Designing a minibinder for L-dopachrome isomerase

The surface this binder covers on L-dopachrome isomerase from Psoroptidia is made of several loops and both ends of the chain, with hydrophobic side chains lying among lysines. The binder is a helical protein of 93 residues. All structures and effects on binding described here are computed, not observed in experiments.

Target sequence: MPTLIIRTNLPSSKVDANFTKDMVKIVAQALKKPESYVVVMIHSDANLSWGADDQPAAICTLSSIGKISRDENKKSSALIQKAIEAKLGISTSRQYLVFEDLKKENVGYQAITFDDLI

Starting binder: GEEERRAIFLRQYNKLSGLIDEFNKNPSPEIAQKMVDKVIKMYNSFKPLKLSAEQIHMQFMLFSRARKAMKKNPLVTSEKQLEKVEEMALGLV

Each candidate is compared with the parent sequence, the best design so far. Residues belong to the binder unless marked as the target's.

1. What happens on swapping isoleucine 56 to phenylalanine, phenylalanine 60 to histidine and alanine 89 to glycine? Result: The modelled interface deteriorates sharply. In the parent sequence, Ile56 rests against target Pro34 and Tyr37, Phe60 against target Leu117, and Ala89 against target Ile118. The candidate cannot be placed reliably, perhaps because these hydrophobic contacts are all disturbed at once.

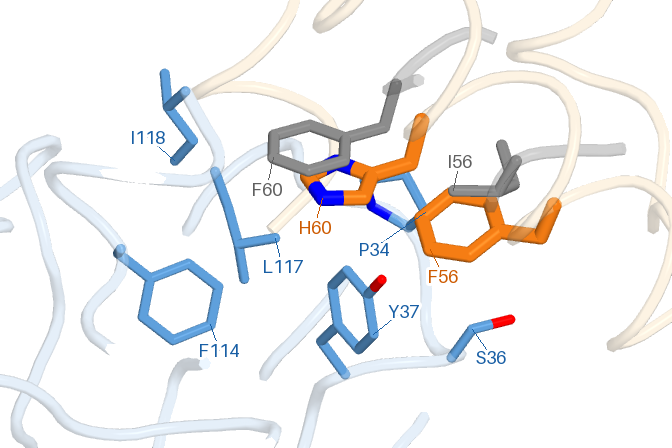
Isoleucine 56 to phenylalanine and phenylalanine 60 to histidine, with old side chains gray, new ones orange, and target residues, including Tyr37 and Leu117, blue. Throughout, dashed lines are the polar contacts of just the one model drawn; a bond that most other predictions lack is treated as absent in the text.

2. How does arginine 67 to tyrosine, in helix 3, fare? Result: It comes out ahead in the prediction and becomes the parent sequence. Arg67 hydrogen-bonds to the backbone of target Ile118 but holds a positive charge near target Lys104. Tyrosine gives up the bond and keeps the packing against that isoleucine, so relief of repulsion is a likely explanation. Elsewhere, Phe46 settles against target Lys33 and Pro34.

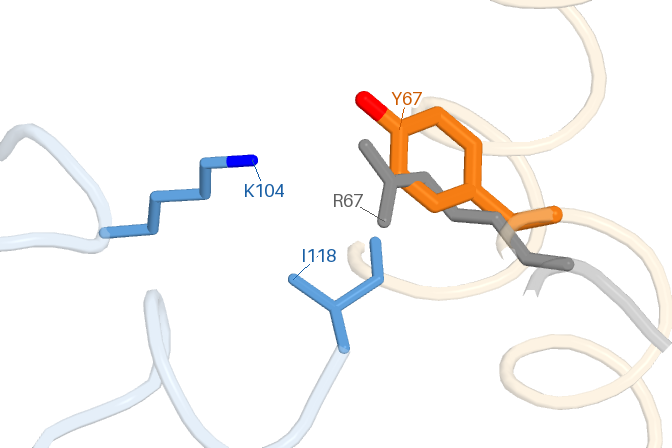
Arginine 67 to tyrosine, beside target Lys104 and Ile118.

3. What does serine 64 to glycine do in the same helix? Result: Predicted binding is essentially unchanged, and the parent sequence stays. Glycine loses serine's hydrogen bond to the backbone of target Leu117 and most of its contact with target Ile118. Meanwhile Phe60 reaches target Phe114, which may compensate.

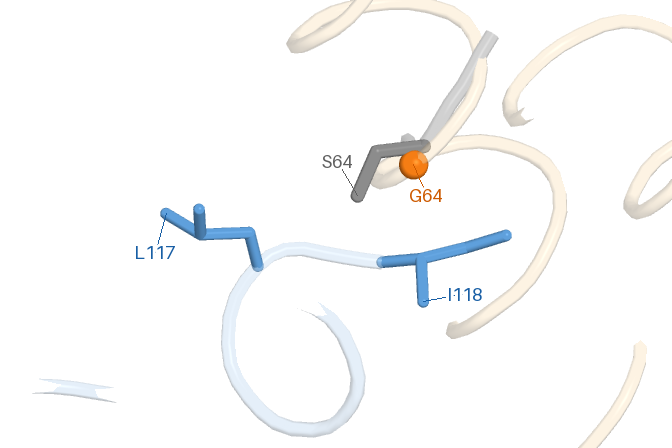
Serine 64 to glycine, beside target Leu117 and Ile118.

4. What about leucine 92 to glycine, in helix 4? Result: The swap is predicted to diminish binding. Both residues only graze target Pro34 and Tyr37, but Phe60, Ser64 and Tyr67 lose contacts with target Leu117 and Ile118. Flexible glycine may loosen the helix end and shift how the binder sits.

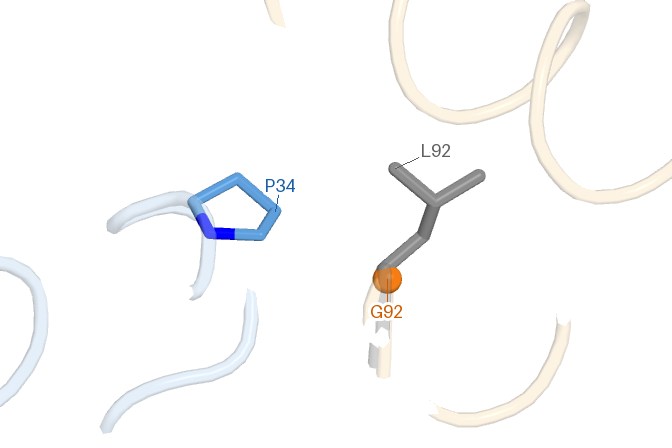
Leucine 92 to glycine, near target Pro34.

5. How does helix 4 take glutamate 86 to lysine, alanine 89 to aspartate and leucine 92 to phenylalanine? Result: This candidate falls far behind in the prediction. No dependable binding geometry emerges. Plausibly, lysine turns Glu86's salt bridge with target Lys104 into repulsion, while aspartate puts a charge where Ala89 meets the target's hydrophobic Ile118.

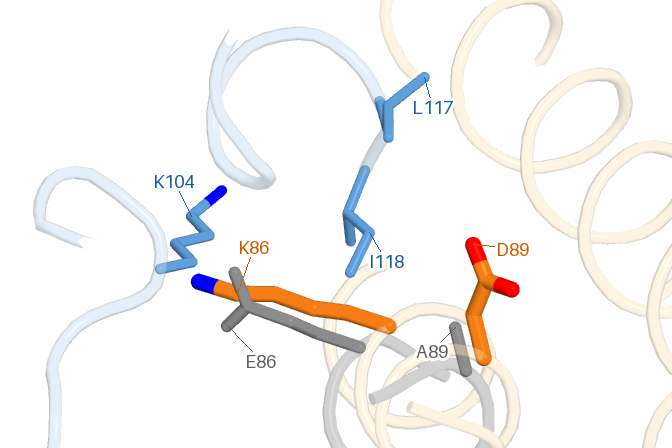
Glutamate 86 to lysine and alanine 89 to aspartate, with target Lys104, Leu117 and Ile118.

6. What follows from glutamine 12 to arginine, phenylalanine 46 to tryptophan and serine 64 to glycine? Result: The modelled interface improves, and all three swaps carry forward. In helix 2, Trp46 covers target Lys33 and Pro34 as phenylalanine does, but with a broader ring system. Gly64 again sheds serine's hydrogen bond, while Phe60 gains target Phe114 and Ile118, and Met61 gains target Leu117. Position 12 makes no lasting contact and Gly64 alone is neutral, so tryptophan is a plausible but unproven contributor.

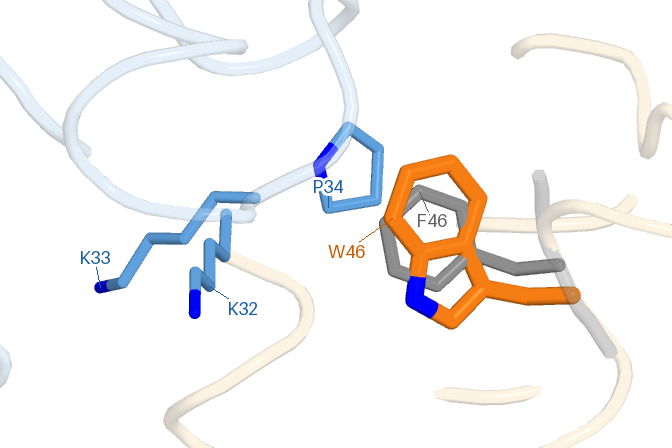
Phenylalanine 46 to tryptophan, beside target Lys32, Lys33 and Pro34.

7. What is the effect of proline 48 to glutamate, in helix 2? Result: The prediction comes out about level, and the swap is not kept. Neither residue steadily engages the target, and target Ile118 simply trades contact with Phe60 for contact with Ala89.

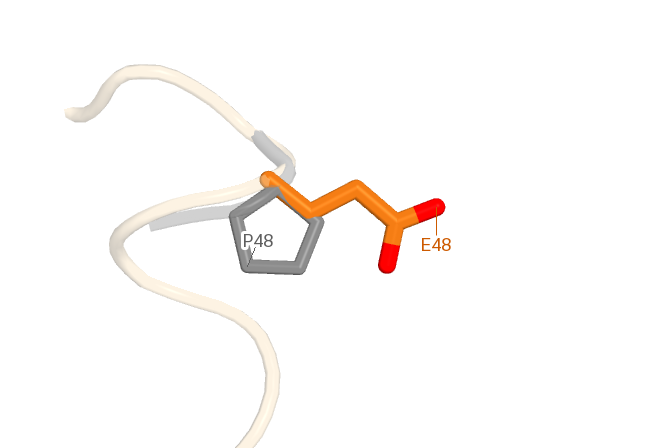
Proline 48 to glutamate, with no target residue near enough to draw.

8. How do alanine 53 to valine, isoleucine 56 to leucine and leucine 92 to phenylalanine fare? Result: Together they are predicted to diminish binding greatly. Val53 now leans on target Ser36 and Phe92 on target Pro34, but position 56 loses target Tyr37. Isoleucine's branching may fit that ring better than leucine's, though the swap is not tested alone.

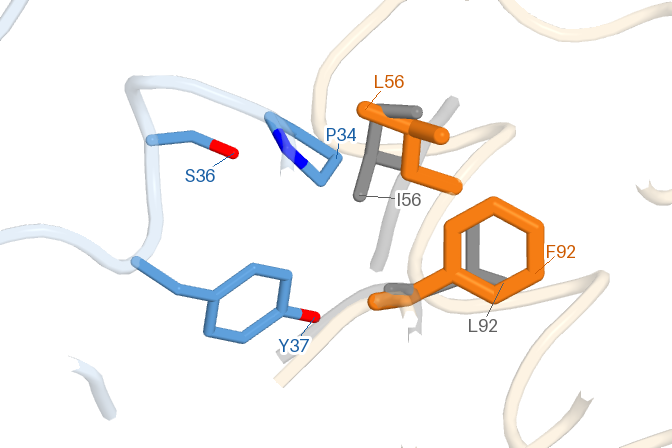
Isoleucine 56 to leucine and leucine 92 to phenylalanine, with target Pro34, Ser36 and Tyr37.

9. What comes of alanine 53 to aspartate, methionine 61 to lysine and leucine 92 to alanine? Result: The modelled interface deteriorates severely. Asp53 gains a hydrogen bond to target Ser36, but charged Lys61 abandons methionine's contact with target Leu117. Ala92, like leucine, only brushes the target. The lost hydrophobic packing may outweigh the new bond.

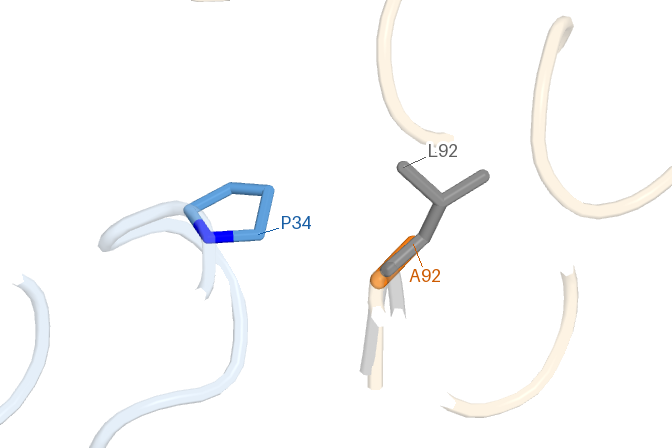
Leucine 92 to alanine, near target Pro34.

10. What about alanine 53 to glutamine, phenylalanine 60 to isoleucine and glutamate 86 to asparagine? Result: The prediction puts this candidate far behind. Gln53 meets target Ser36, but position 60 leaves target Phe114, Leu117 and Ile118 for target Tyr37. Neutral Asn86 reduces the salt bridge with target Lys104 to a hydrogen bond. Either loss could matter.

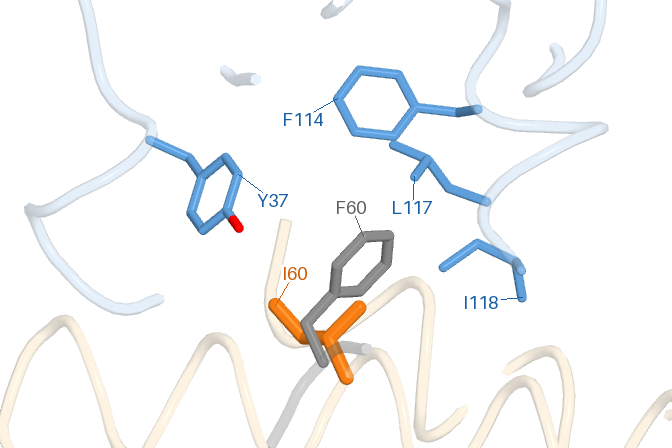
Phenylalanine 60 to isoleucine, with target Tyr37, Phe114, Leu117 and Ile118.

11. What happens with isoleucine 20 to valine, serine 45 to glycine and phenylalanine 63 to asparagine? Result: The trio is predicted to boost binding and joins the parent sequence. None of the old residues, spread over helices 1 to 3, steadily touches the target, and of the new ones only Asn63 skims target Ile118. Ala89 regains that isoleucine while other contacts lapse, so the contacts do not clearly explain the gain.

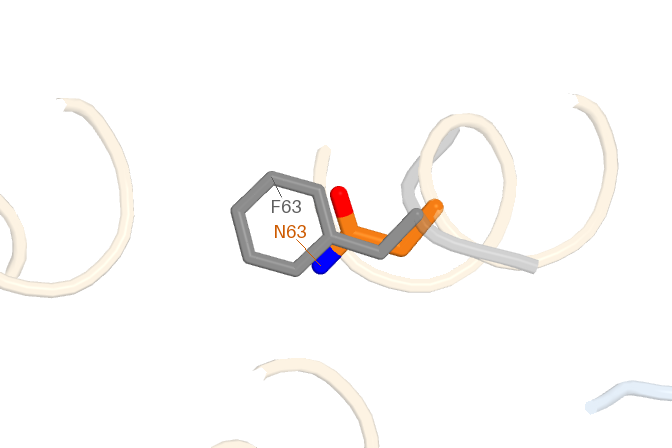
Phenylalanine 63 to asparagine, with no target residue near enough to draw.

12. How do asparagine 63 to serine, glutamate 86 to tyrosine and valine 93 to leucine compare? Result: They come out behind in the prediction. Ser63 has no stable contact, and Tyr86 replaces the salt bridge with packing against target Lys104 and Ile118. At the binder's tip, Leu93 adds packing with target Met1 but loses a backbone hydrogen bond to target Lys33. The added packing may not repay these polar losses.

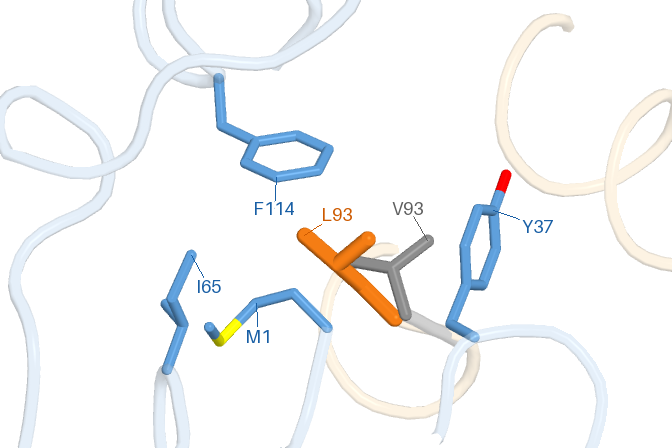
Valine 93 to leucine, among target Met1, Tyr37, Ile65 and Phe114.

13. What does returning tyrosine 67 to arginine do now? Result: The modelled interface deteriorates greatly. Arginine keeps the packing and adds hydrogen bonds to the backbone of target Asp115 and Ile118, yet again sits near target Lys104. Trp46 also loses target Lys33. Together with candidate 2, this suggests that charge repulsion outweighs the extra bonds.

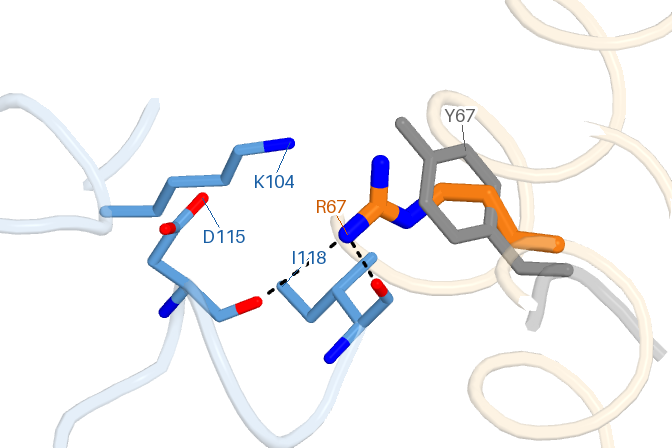
Tyrosine 67 to arginine, beside target Lys104, Asp115 and Ile118.

14. What follows from glycine 64 to tyrosine, tyrosine 67 to glutamate and glutamate 86 to alanine? Result: Predicted binding diminishes steeply. The candidate finds no trustworthy position on the target. Alanine cannot form the salt bridge to target Lys104, glutamate removes the ring lying against target Ile118, and bulky Tyr64 may crowd target Leu117.

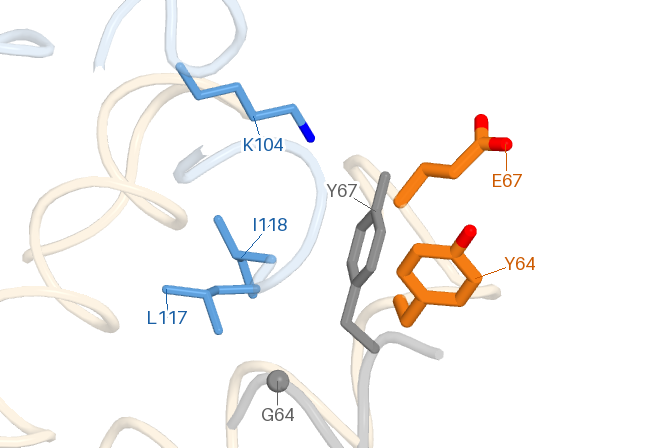
Glycine 64 to tyrosine and tyrosine 67 to glutamate, overlaid on the parent's pose beside target Lys104, Leu117 and Ile118.

15. What about alanine 53 to leucine, glutamate 86 to aspartate and glycine 91 to asparagine? Result: This candidate lands far behind in the prediction. Leu53 gains target Ser36 and Tyr37, Asn91 reaches target Lys67, and Asp86 preserves the salt bridge, none of which explains the drop. Losses elsewhere might: Met61 leaves target Leu117, and Ala89 leaves target Ile118.

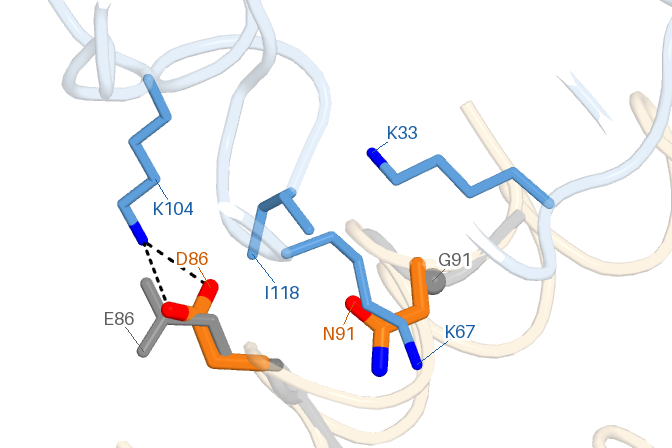
Glycine 91 to asparagine and glutamate 86 to aspartate, with target Lys33, Lys67, Lys104 and Ile118.

16. How do tryptophan 46 to methionine, tyrosine 67 to isoleucine and valine 93 to phenylalanine fare? Result: They are predicted to diminish binding sharply. Met46 keeps target Pro34 but loses target Lys33, while Ile67 still meets target Ile118. Phe93 adds packing with target Met1 and Tyr109 but drops its backbone bond to target Lys33. Letting go of that lysine at two points may contribute.

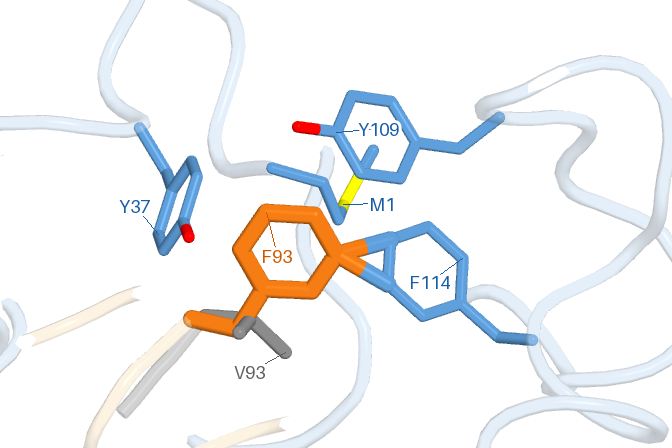
Valine 93 to phenylalanine, among target Met1, Tyr37, Tyr109 and Phe114.

The best design overall is candidate 11, far ahead of the start in the prediction. Its accumulated swaps give it Arg12, Val20, Gly45, Trp46, Asn63, Gly64 and Tyr67.

Final binder: GEEERRAIFLRRYNKLSGLVDEFNKNPSPEIAQKMVDKVIKMYNGWKPLKLSAEQIHMQFMLNGRAYKAMKKNPLVTSEKQLEKVEEMALGLV

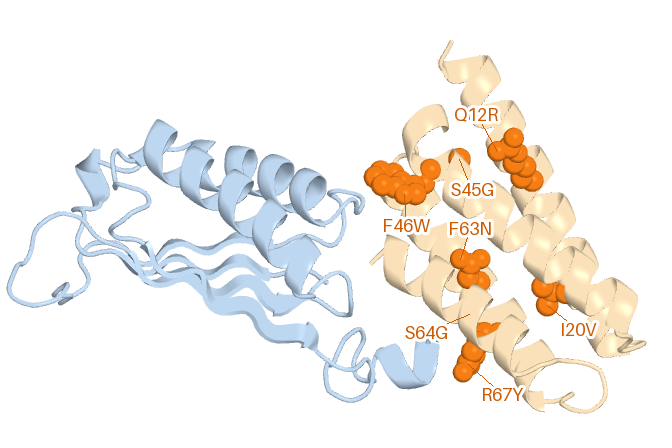
The final complex, with the target pale blue, the binder pale orange and side chains that differ from the start as orange spheres.

The predictions favor hydrophobic cover for the target's Phe114, Leu117 and Ile118, supplied by Phe60, Met61, Tyr67, Ala89 and Leu90. Near target Lys104, they favor glutamate at 86 and uncharged tyrosine over arginine at 67, the latter being the best isolated preference. Along target Lys33, Pro34 and Tyr37, the preferred design offers a broad aromatic at 46, isoleucine at 56, a hydrogen-bonding histidine at 57 and a compact valine at 93, whose backbone bonds to target Met1 and Lys33.

The predictions argue against positive charge near target Lys104 and glycine at 92. Less certainly, because those swaps come in groups, they also disfavor charged residues at 61 and 89, larger ones at 53 and 93, and replacing Ile56 or Phe60.